Client: This site on the CHRD domain of Xenopus laevis chordin mixes small nonpolar and polar side chains with glycine-rich stretches of exposed backbone. How does a 68-residue minibinder grip such a surface?

The target: CDTLQSVLSGGDALNPTKTGAVGSASITLHENGTLEYQIQIAGTMSTVTAVTLETKPRRKTKRNILHDMSKDYHDGRVWGYWIDANARDLHMLLQSELFLNVATKDFQEGELRGQITPLLY

The starting binder: MSNEEKARRFRRRVRRERRLNSFERHFARALLRSAEYGADLDRVVRRGVELARSLGVDVRLLERLYNQ

A model of the two together, with the target as the first chain:
């Protein structure tokens, strides 16, 4: 198992936001390739509408959503598994090329965002 | 103390603390970026510590550095 972490902030949003909200995530890559994610979010300015795993946009602010975690969201918490990630997806994760994004009613493109990095990196 | 002064102090303390691991440094950087864009640093630090604690992640050294 490999453990990865993310801290989500408004300053890291693709369009930075002044929010006082924060997110924290713990992500486990299991030996069978299953990605387990646990995310906690506090202080958003409006209702959370989506929580997504995204690649870094290559140009401008165009988002590329790799996995939608919104079904696993409940009351500021996300806990779920992504079992269909392929080898390319996992490679991007381990190269710190993936980000968590939290969209809300007031910030539909994202209020909080955080790069996912290995614990020891 | 202003938000900017708190941010400069926290950044300096984080830079000088040899015992912080890479995750703790990443954590501090993210909170400082929120302050850079206008968020209240006291608030984001408090929330960040609370969330880390609920996930079982130890950030007590970072919390102490902020509150010195």
């Amino acid at each position: 198992c490999d453990t990865l972490q993310s801290v989500l902030s408004g300053g890291d949003a693709l369009n930075p936001t002044k929010t006082g909200a924060v997110g924290s995530a713990s992500i486990t890559l299991h030996e069978n390739g299953t990605l387990e994610y646990q995310i906690q979010i506090a202080g958003t300015m409006s209702t959370v509408t989506a929580v997504t795993l995204e690649t870094k946009p290559r140009r401008k602010t165009k988002r590329n959503i790799l996995h939608d975690m919104s079904k696993d969201y409940h009351d500021g918490r996300v806990w779920g598994y992504w079992i269909d990630a392929n080898a390319r997806d996992l490679h991007m994760l381990l190269q710190s090329e993936l980000f968590l994004n939290v969209a809300t009613k007031d910030f539909q493109e994202g209020e909080l965002r955080g790069q996912i990095t290995p614990l020891l990196y | 103390m202003s938000n900017e002064e708190k941010a400069r102090r926290f950044r300096r303390r984080v830079r000088r603390e040899r015992r912080l691991n890479s995750f703790e440094r990443h954590f501090a950087r993210a909170l400082l970026r929120s302050a850079e864009y206008g968020a209240d640093l006291d608030r984001v630090v408090r929330r960040g510590v609370e969330l880390a604690r609920s996930l079982g992640v130890d950030v007590r050294l970072l919390e102490r550095l902020y509150n010195q």

Consultant: Each step compares a variant with the reference, the best design so far. All structures and binding changes here are computed predictions, not observations. Substitutions are always in the binder, and the residues they touch are the target's.

Client: Arg47 hydrogen-bonds to the target's Gly20 backbone and lies against Val22. Weaker or stronger with alanine in place of Arg47?

Consultant: Much weaker, as predicted, with no dependable binding arrangement. Losing those contacts may matter when nothing else changes.

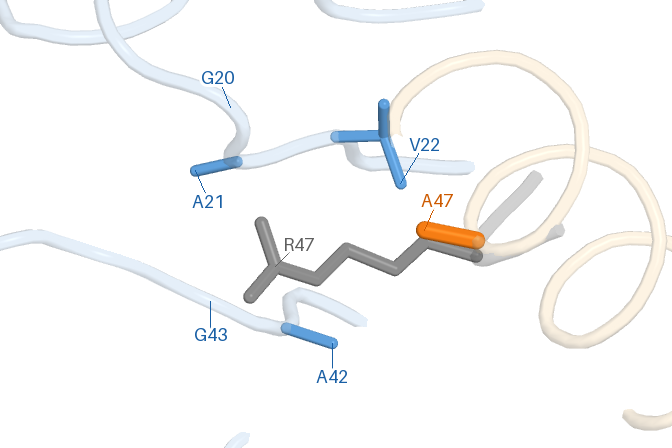
Alanine (orange) in place of Arg47 (gray), with target Gly20 and Val22 (blue). Only one of the repeated predictions is pictured each time, with dashes for its possible hydrogen bonds; a bond that most other predictions lack is treated as absent in the text.

Client: Tyr37 rests on target Gly11 and Pro16. Would histidine in its place compromise the hold?

Consultant: Unlikely; the predicted hold stays about the same. The smaller ring keeps Pro16, which may suffice.

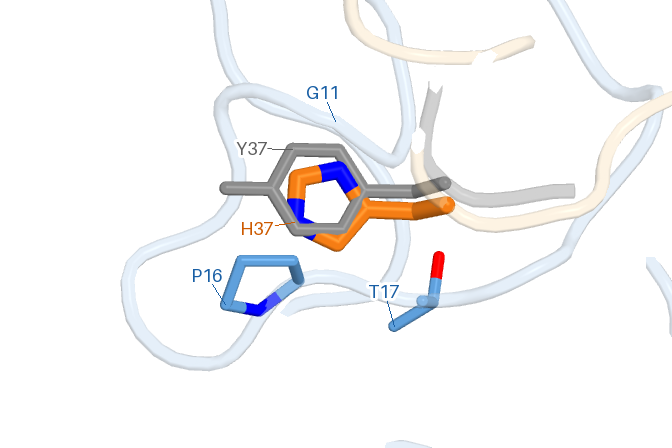
Histidine in place of Tyr37, with target Gly11 and Pro16.

Client: Take methionine in place of Ser22, tyrosine in place of His26 and asparagine in place of Val44. Ser22 bonds to the target's Tyr121 backbone, His26 grazes the surface, and Val44 covers Gly20 and Val22. Is binding retained?

Consultant: Predicted binding falls far short. No clear placement emerges, and no single substitution can be blamed.

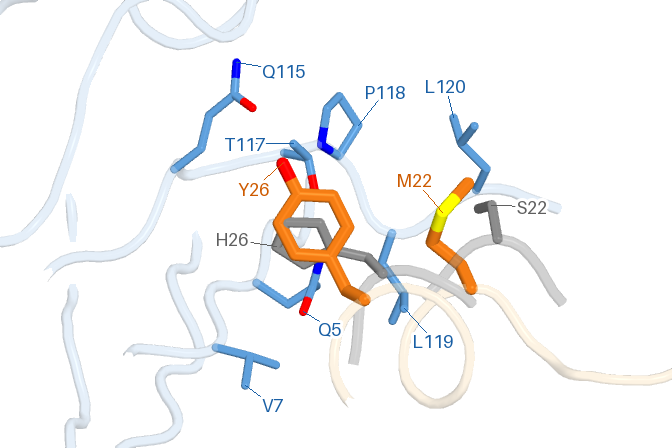
Tyrosine in place of His26 and methionine in place of Ser22, with target Thr117 and Leu120.

Client: Phe23 touches target Gln5, and Ser54 hydrogen-bonds to Gln40. Weaker or stronger with tyrosine in place of Phe23 and glycine in place of Ser54?

Consultant: Neither, by prediction. Tyrosine adds target Val7, Leu119 and a hydrogen bond to Ser24, while glycine bonds to Gln40 through its backbone. Extra contacts need not bring a gain.

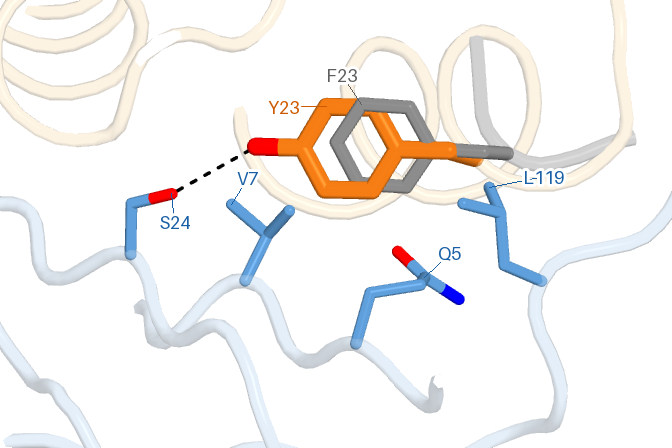
Tyrosine in place of Phe23, with target Gln5 and Ser24.

Client: Would asparagine in place of Arg47, the Gly20 partner, and tyrosine in place of Gly48, which skims Val22, loosen the hold?

Consultant: Unlikely; the modelled hold is similar. Asparagine's amide preserves the Gly20 bond, perhaps standing in for arginine, while tyrosine hardly engages.

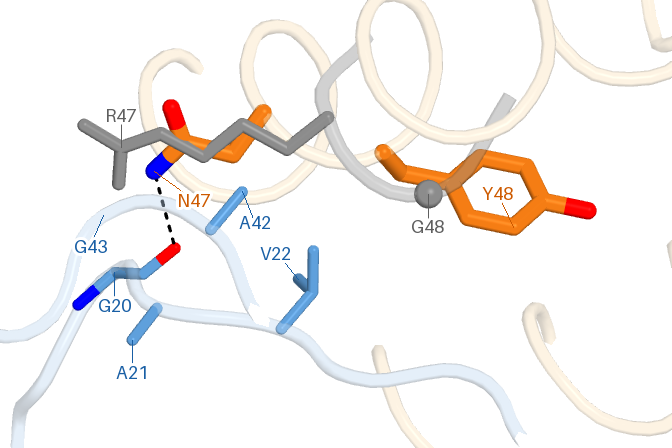
Asparagine in place of Arg47 and tyrosine in place of Gly48, with target Gly20 and Val22.

Client: Consider glutamine in place of Ser22, lysine in place of Arg29 and glutamine in place of Ala39. Ser22 bonds to target Tyr121, Arg29 forms a salt bridge with Asp12, and Ala39 brushes the Thr19 loop. Does binding match the reference?

Consultant: It is predicted to fall well short, without a reliable fit. Lysine keeps the charge, but the cause is unresolved.

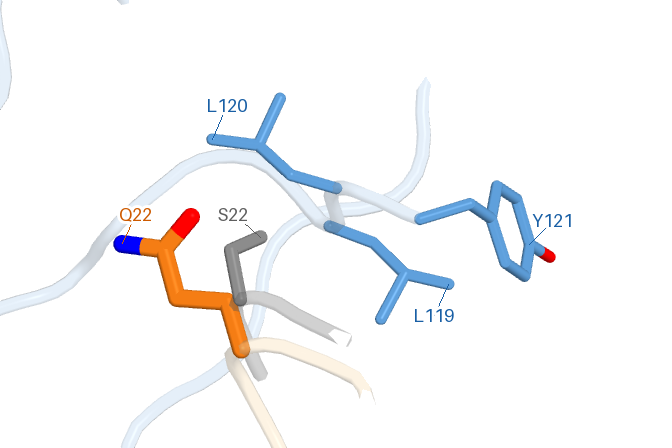
Glutamine in place of Ser22, with target Leu120 and Tyr121.

Client: Ala30 meets target Val7 and Ser9, Arg33 holds Gly11 and Asp12, and Tyr37 covers Gly11 and Pro16. Weaker or stronger with valine in place of Ala30, leucine in place of Arg33 and methionine in place of Tyr37?

Consultant: Far weaker in the prediction, with placement uncertain. Crowding by valine or leucine's lack of polar groups could contribute.

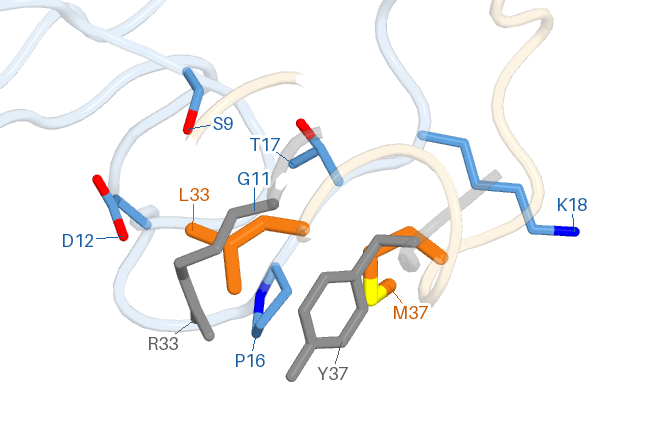
Methionine in place of Tyr37 and leucine in place of Arg33, with target Asp12 and Pro16.

Client: Would methionine in place of Phe23, alanine in place of Arg47 and glycine in place of Ser54 compromise the hold? The originals touch target Gln5, Gly20 and Gln40, respectively.

Consultant: Unlikely; the computed hold changes little. Methionine reaches Gln5 and Leu119, and binder His26 gains bonds to Gln5 and Tyr121. These might offset the alanine that is so costly alone.

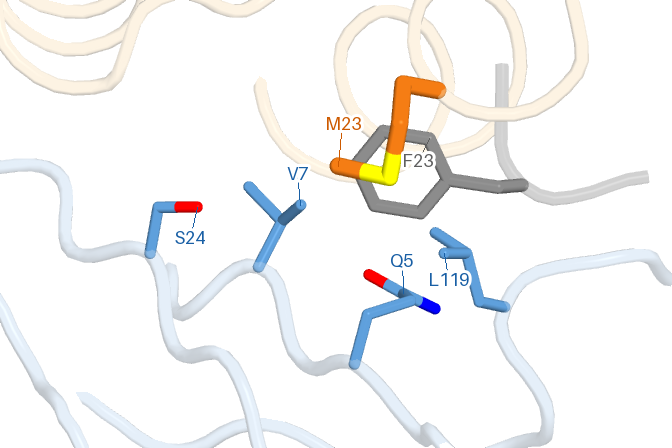
Methionine in place of Phe23, with target Gln5 and Leu119.

Client: Arg33 pairs with target Asp12, while Val44 and Arg47 cover Gly20 and Val22. Is binding retained with histidine in place of both arginines and glycine in place of Val44?

Consultant: Retained, by prediction. His33 still meets Gly11 and Asp12, and His47 shifts to Ala42 and Gly43, possibly compensating for glycine's scant contact.

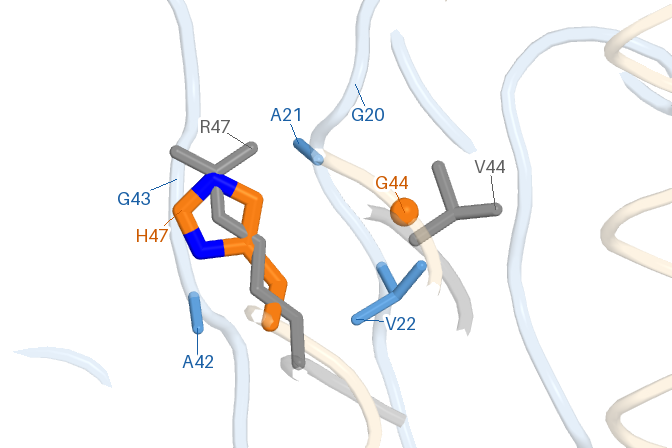
Histidine in place of Arg47 and glycine in place of Val44, with target Val22 and Ala42.

Client: Ser34 bonds to the target's Gly10 backbone, Tyr37 meets Pro16, and Arg47 meets Gly20. Weaker or stronger with alanine in place of Ser34 and Arg47, and histidine in place of Tyr37?

Consultant: Much weaker as modelled, with no settled position. This echoes the lone Arg47 substitution, though the others may contribute.

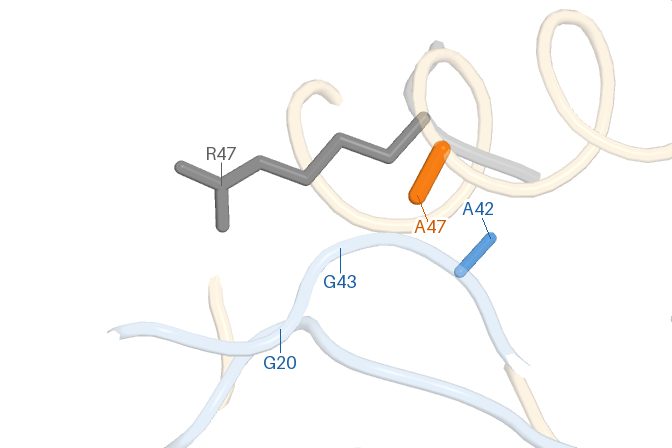
Alanine in place of Arg47, with target Gly20 and Ala42, the old binder overlaid on the new pose.

Client: Leu51 sits on target Val22, Gly23, Gln40, Ile41 and Ala42. Would valine in its place compromise the hold?

Consultant: Unlikely; the predicted hold tightens greatly, and this becomes the reference. Valine trades Val22 for Ser24 and keeps the rest. Its shorter side chain probably seats the third helix better against the target's strands.

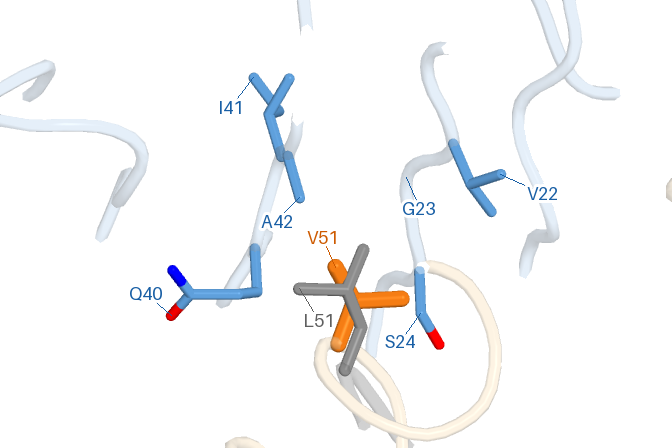
Valine in place of Leu51, with target Gly23, Ser24 and Gln40.

Client: Val51 occupies that patch, Ser34 now only skims the target, and Asn3 has no steady contact. How does binding compare with leucine in place of Asn3 and Val51, and alanine in place of Ser34?

Consultant: Computed binding falls far short. Leu51 swaps Ser24 back for Val22, plausibly undoing the gain, though it is not changed alone.

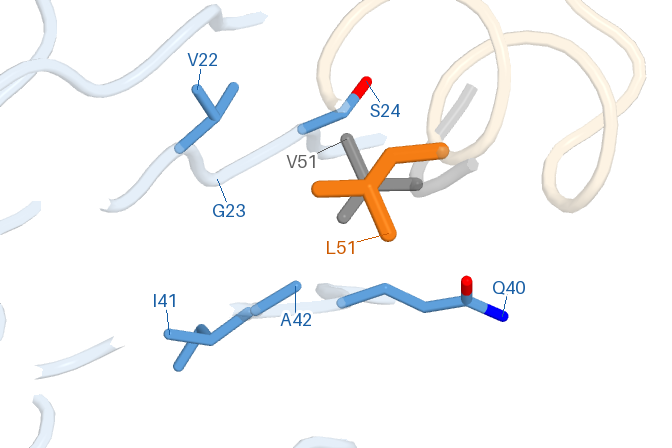
Leucine in place of Val51, with target Val22 and Ser24.

Client: Weaker or stronger with aspartate in place of Ser34 and alanine in place of Val44 and Glu50? Of these, only Val44 has firm contacts, with target Gly20 and Val22.

Consultant: Far weaker, by prediction, with no convincing fit. A carboxylate near backbone oxygens may be unfavorable; lost valine packing is less persuasive, since a variant with glycine there holds up.

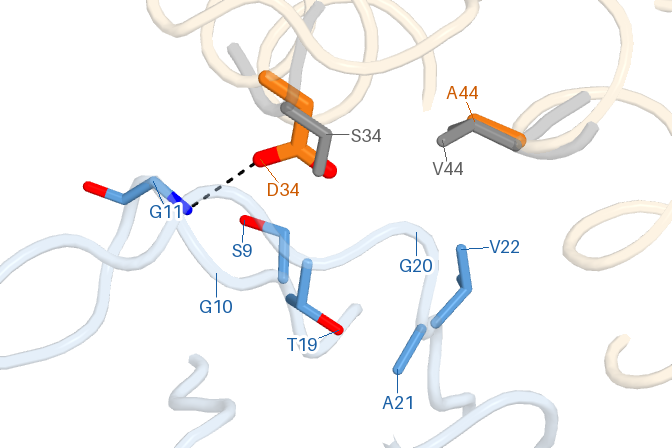
Aspartate in place of Ser34 and alanine in place of Val44, with target Gly10 and Val22.

Client: Would lysine in place of Arg33, aspartate in place of Tyr37 and phenylalanine in place of Arg47 loosen the hold? Their partners include target Asp12, Pro16 and Gly20, respectively.

Consultant: Yes, the predicted loss is large. Much packing survives, but these positions lose the Asp12 salt bridge and the bonds to Gly11 and Gly20. That, or added negative charge near Asp12, may be responsible.

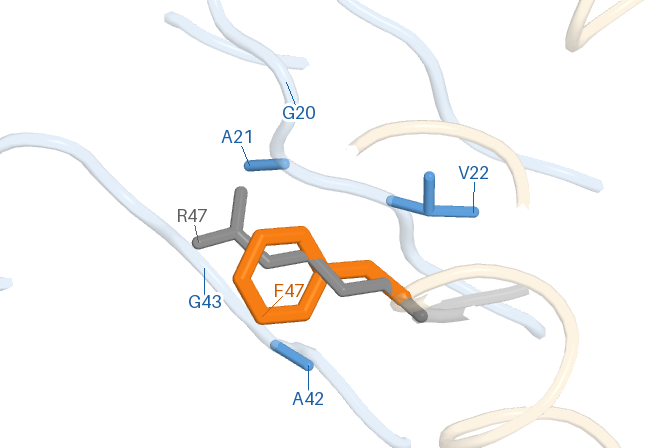
Phenylalanine in place of Arg47, with target Gly20 and Ala42.

Client: Leu31 touches target Val22, and Gly38 grazes Lys18. With methionine in place of Leu31 and tyrosine in place of Gly38, does binding match, exceed or trail the reference?

Consultant: Predicted binding exceeds it, so both carry forward. Methionine keeps Val22, and tyrosine reaches from a binder loop to Thr19 and Gly20. Either flexible packing or the added surface could help.

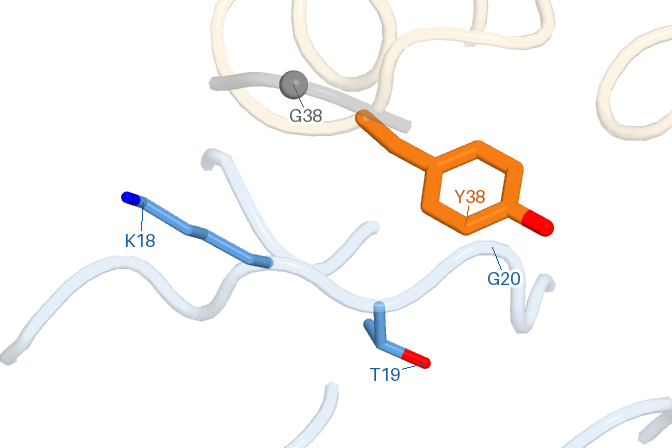
Tyrosine in place of Gly38, with target Thr19 and Gly20.

Client: Asn21 lies against target Tyr121, and Ala30 against Val7. Weaker or stronger with leucine in place of Asn21 and asparagine in place of Ala30?

Consultant: Much weaker as computed, and the placement is unreliable. Position 30 may lack room, as the earlier valine variant also suggests, but neither step isolates it.

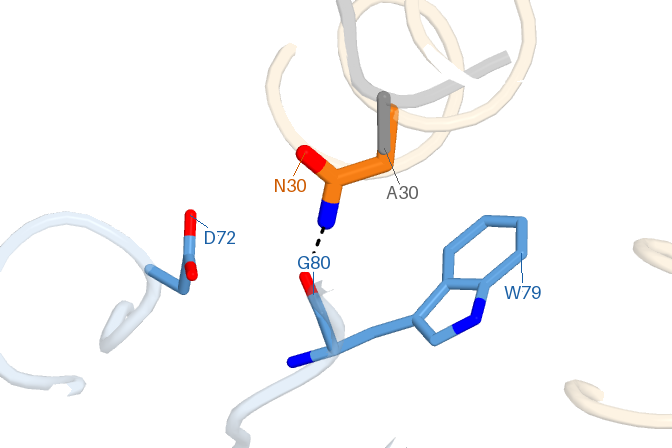
Asparagine in place of Ala30, with target Asp72 and Trp79, the old binder overlaid on the new pose.

Client: His26 bonds to target Thr117, Phe27 now brushes Val7, and Ser54 touches Gln40. Would glutamine in place of His26, methionine in place of Phe27 and glycine in place of Ser54 compromise the hold?

Consultant: Unlikely; a similar hold is expected. Glutamine bonds to Gln5, Gln115 and Thr117, and methionine meets Val7, but binder Met31 loses Val22. Gains and losses may cancel.

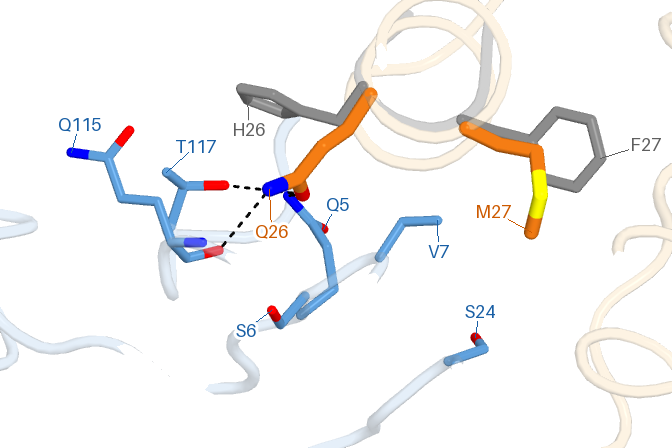
Glutamine in place of His26 and methionine in place of Phe27, with target Val7 and Thr117.

Client: Tyr38 covers target Thr19 and Gly20, Ser54 meets Gln40, and Val57 has no steady partner. How does binding compare with glycine in place of Tyr38 and Ser54, and phenylalanine in place of Val57?

Consultant: It slightly exceeds the reference in the prediction, so all three are kept. The glycines hardly engage, but phenylalanine settles on Gln5, Ala25, Ser26 and Leu119, perhaps outweighing the lost packing.

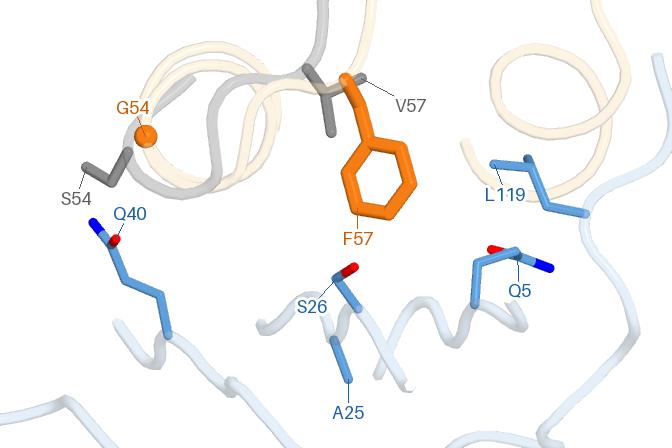
Phenylalanine in place of Val57 and glycine in place of Ser54, with target Ala25, Gln40 and Leu119.

Client: Which design ranks highest overall?

Consultant: The one carrying Met31, Val51, Gly54 and Phe57, predicted to bind far better than the start: MSNEEKARRFRRRVRRERRLNSFERHFARAMLRSAEYGADLDRVVRRGVEVARGLGFDVRLLERLYNQ

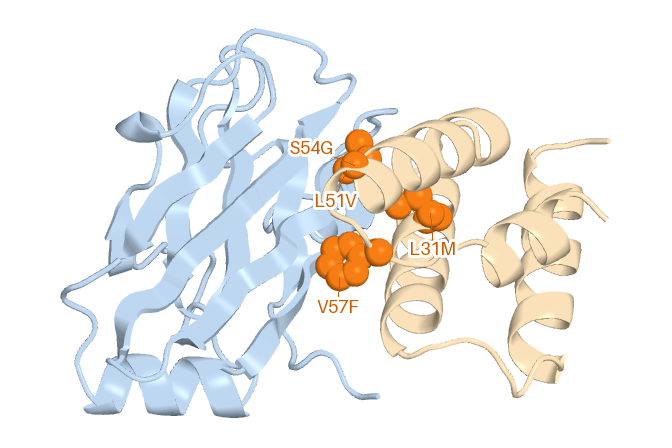
The final complex, with target pale blue, binder pale orange and side chains differing from the start as orange spheres.

Client: So what does this target want from a binder?

Consultant: The predictions most clearly favor compact valine over leucine at binder position 51, above target Gly23, Ser24 and Gln40. Nonpolar packing surrounds it: binder Met31 and Val44 on Val22, Leu55 on Ala25, Phe23 and small Ala30 on Val7, and aromatic Phe57 on Leu119. Support for Met31 and Phe57 comes only from combined substitutions.

The favored design also keeps a ring at position 37 against Pro16, Arg29 and Arg33 paired with target Asp12, and a hydrogen-bond donor at 47 for the Gly20 backbone. The predictions disfavor trimming Arg47 to alanine on its own and, less certainly, enlarging Ala30 or placing aspartate at binder position 34 or 37.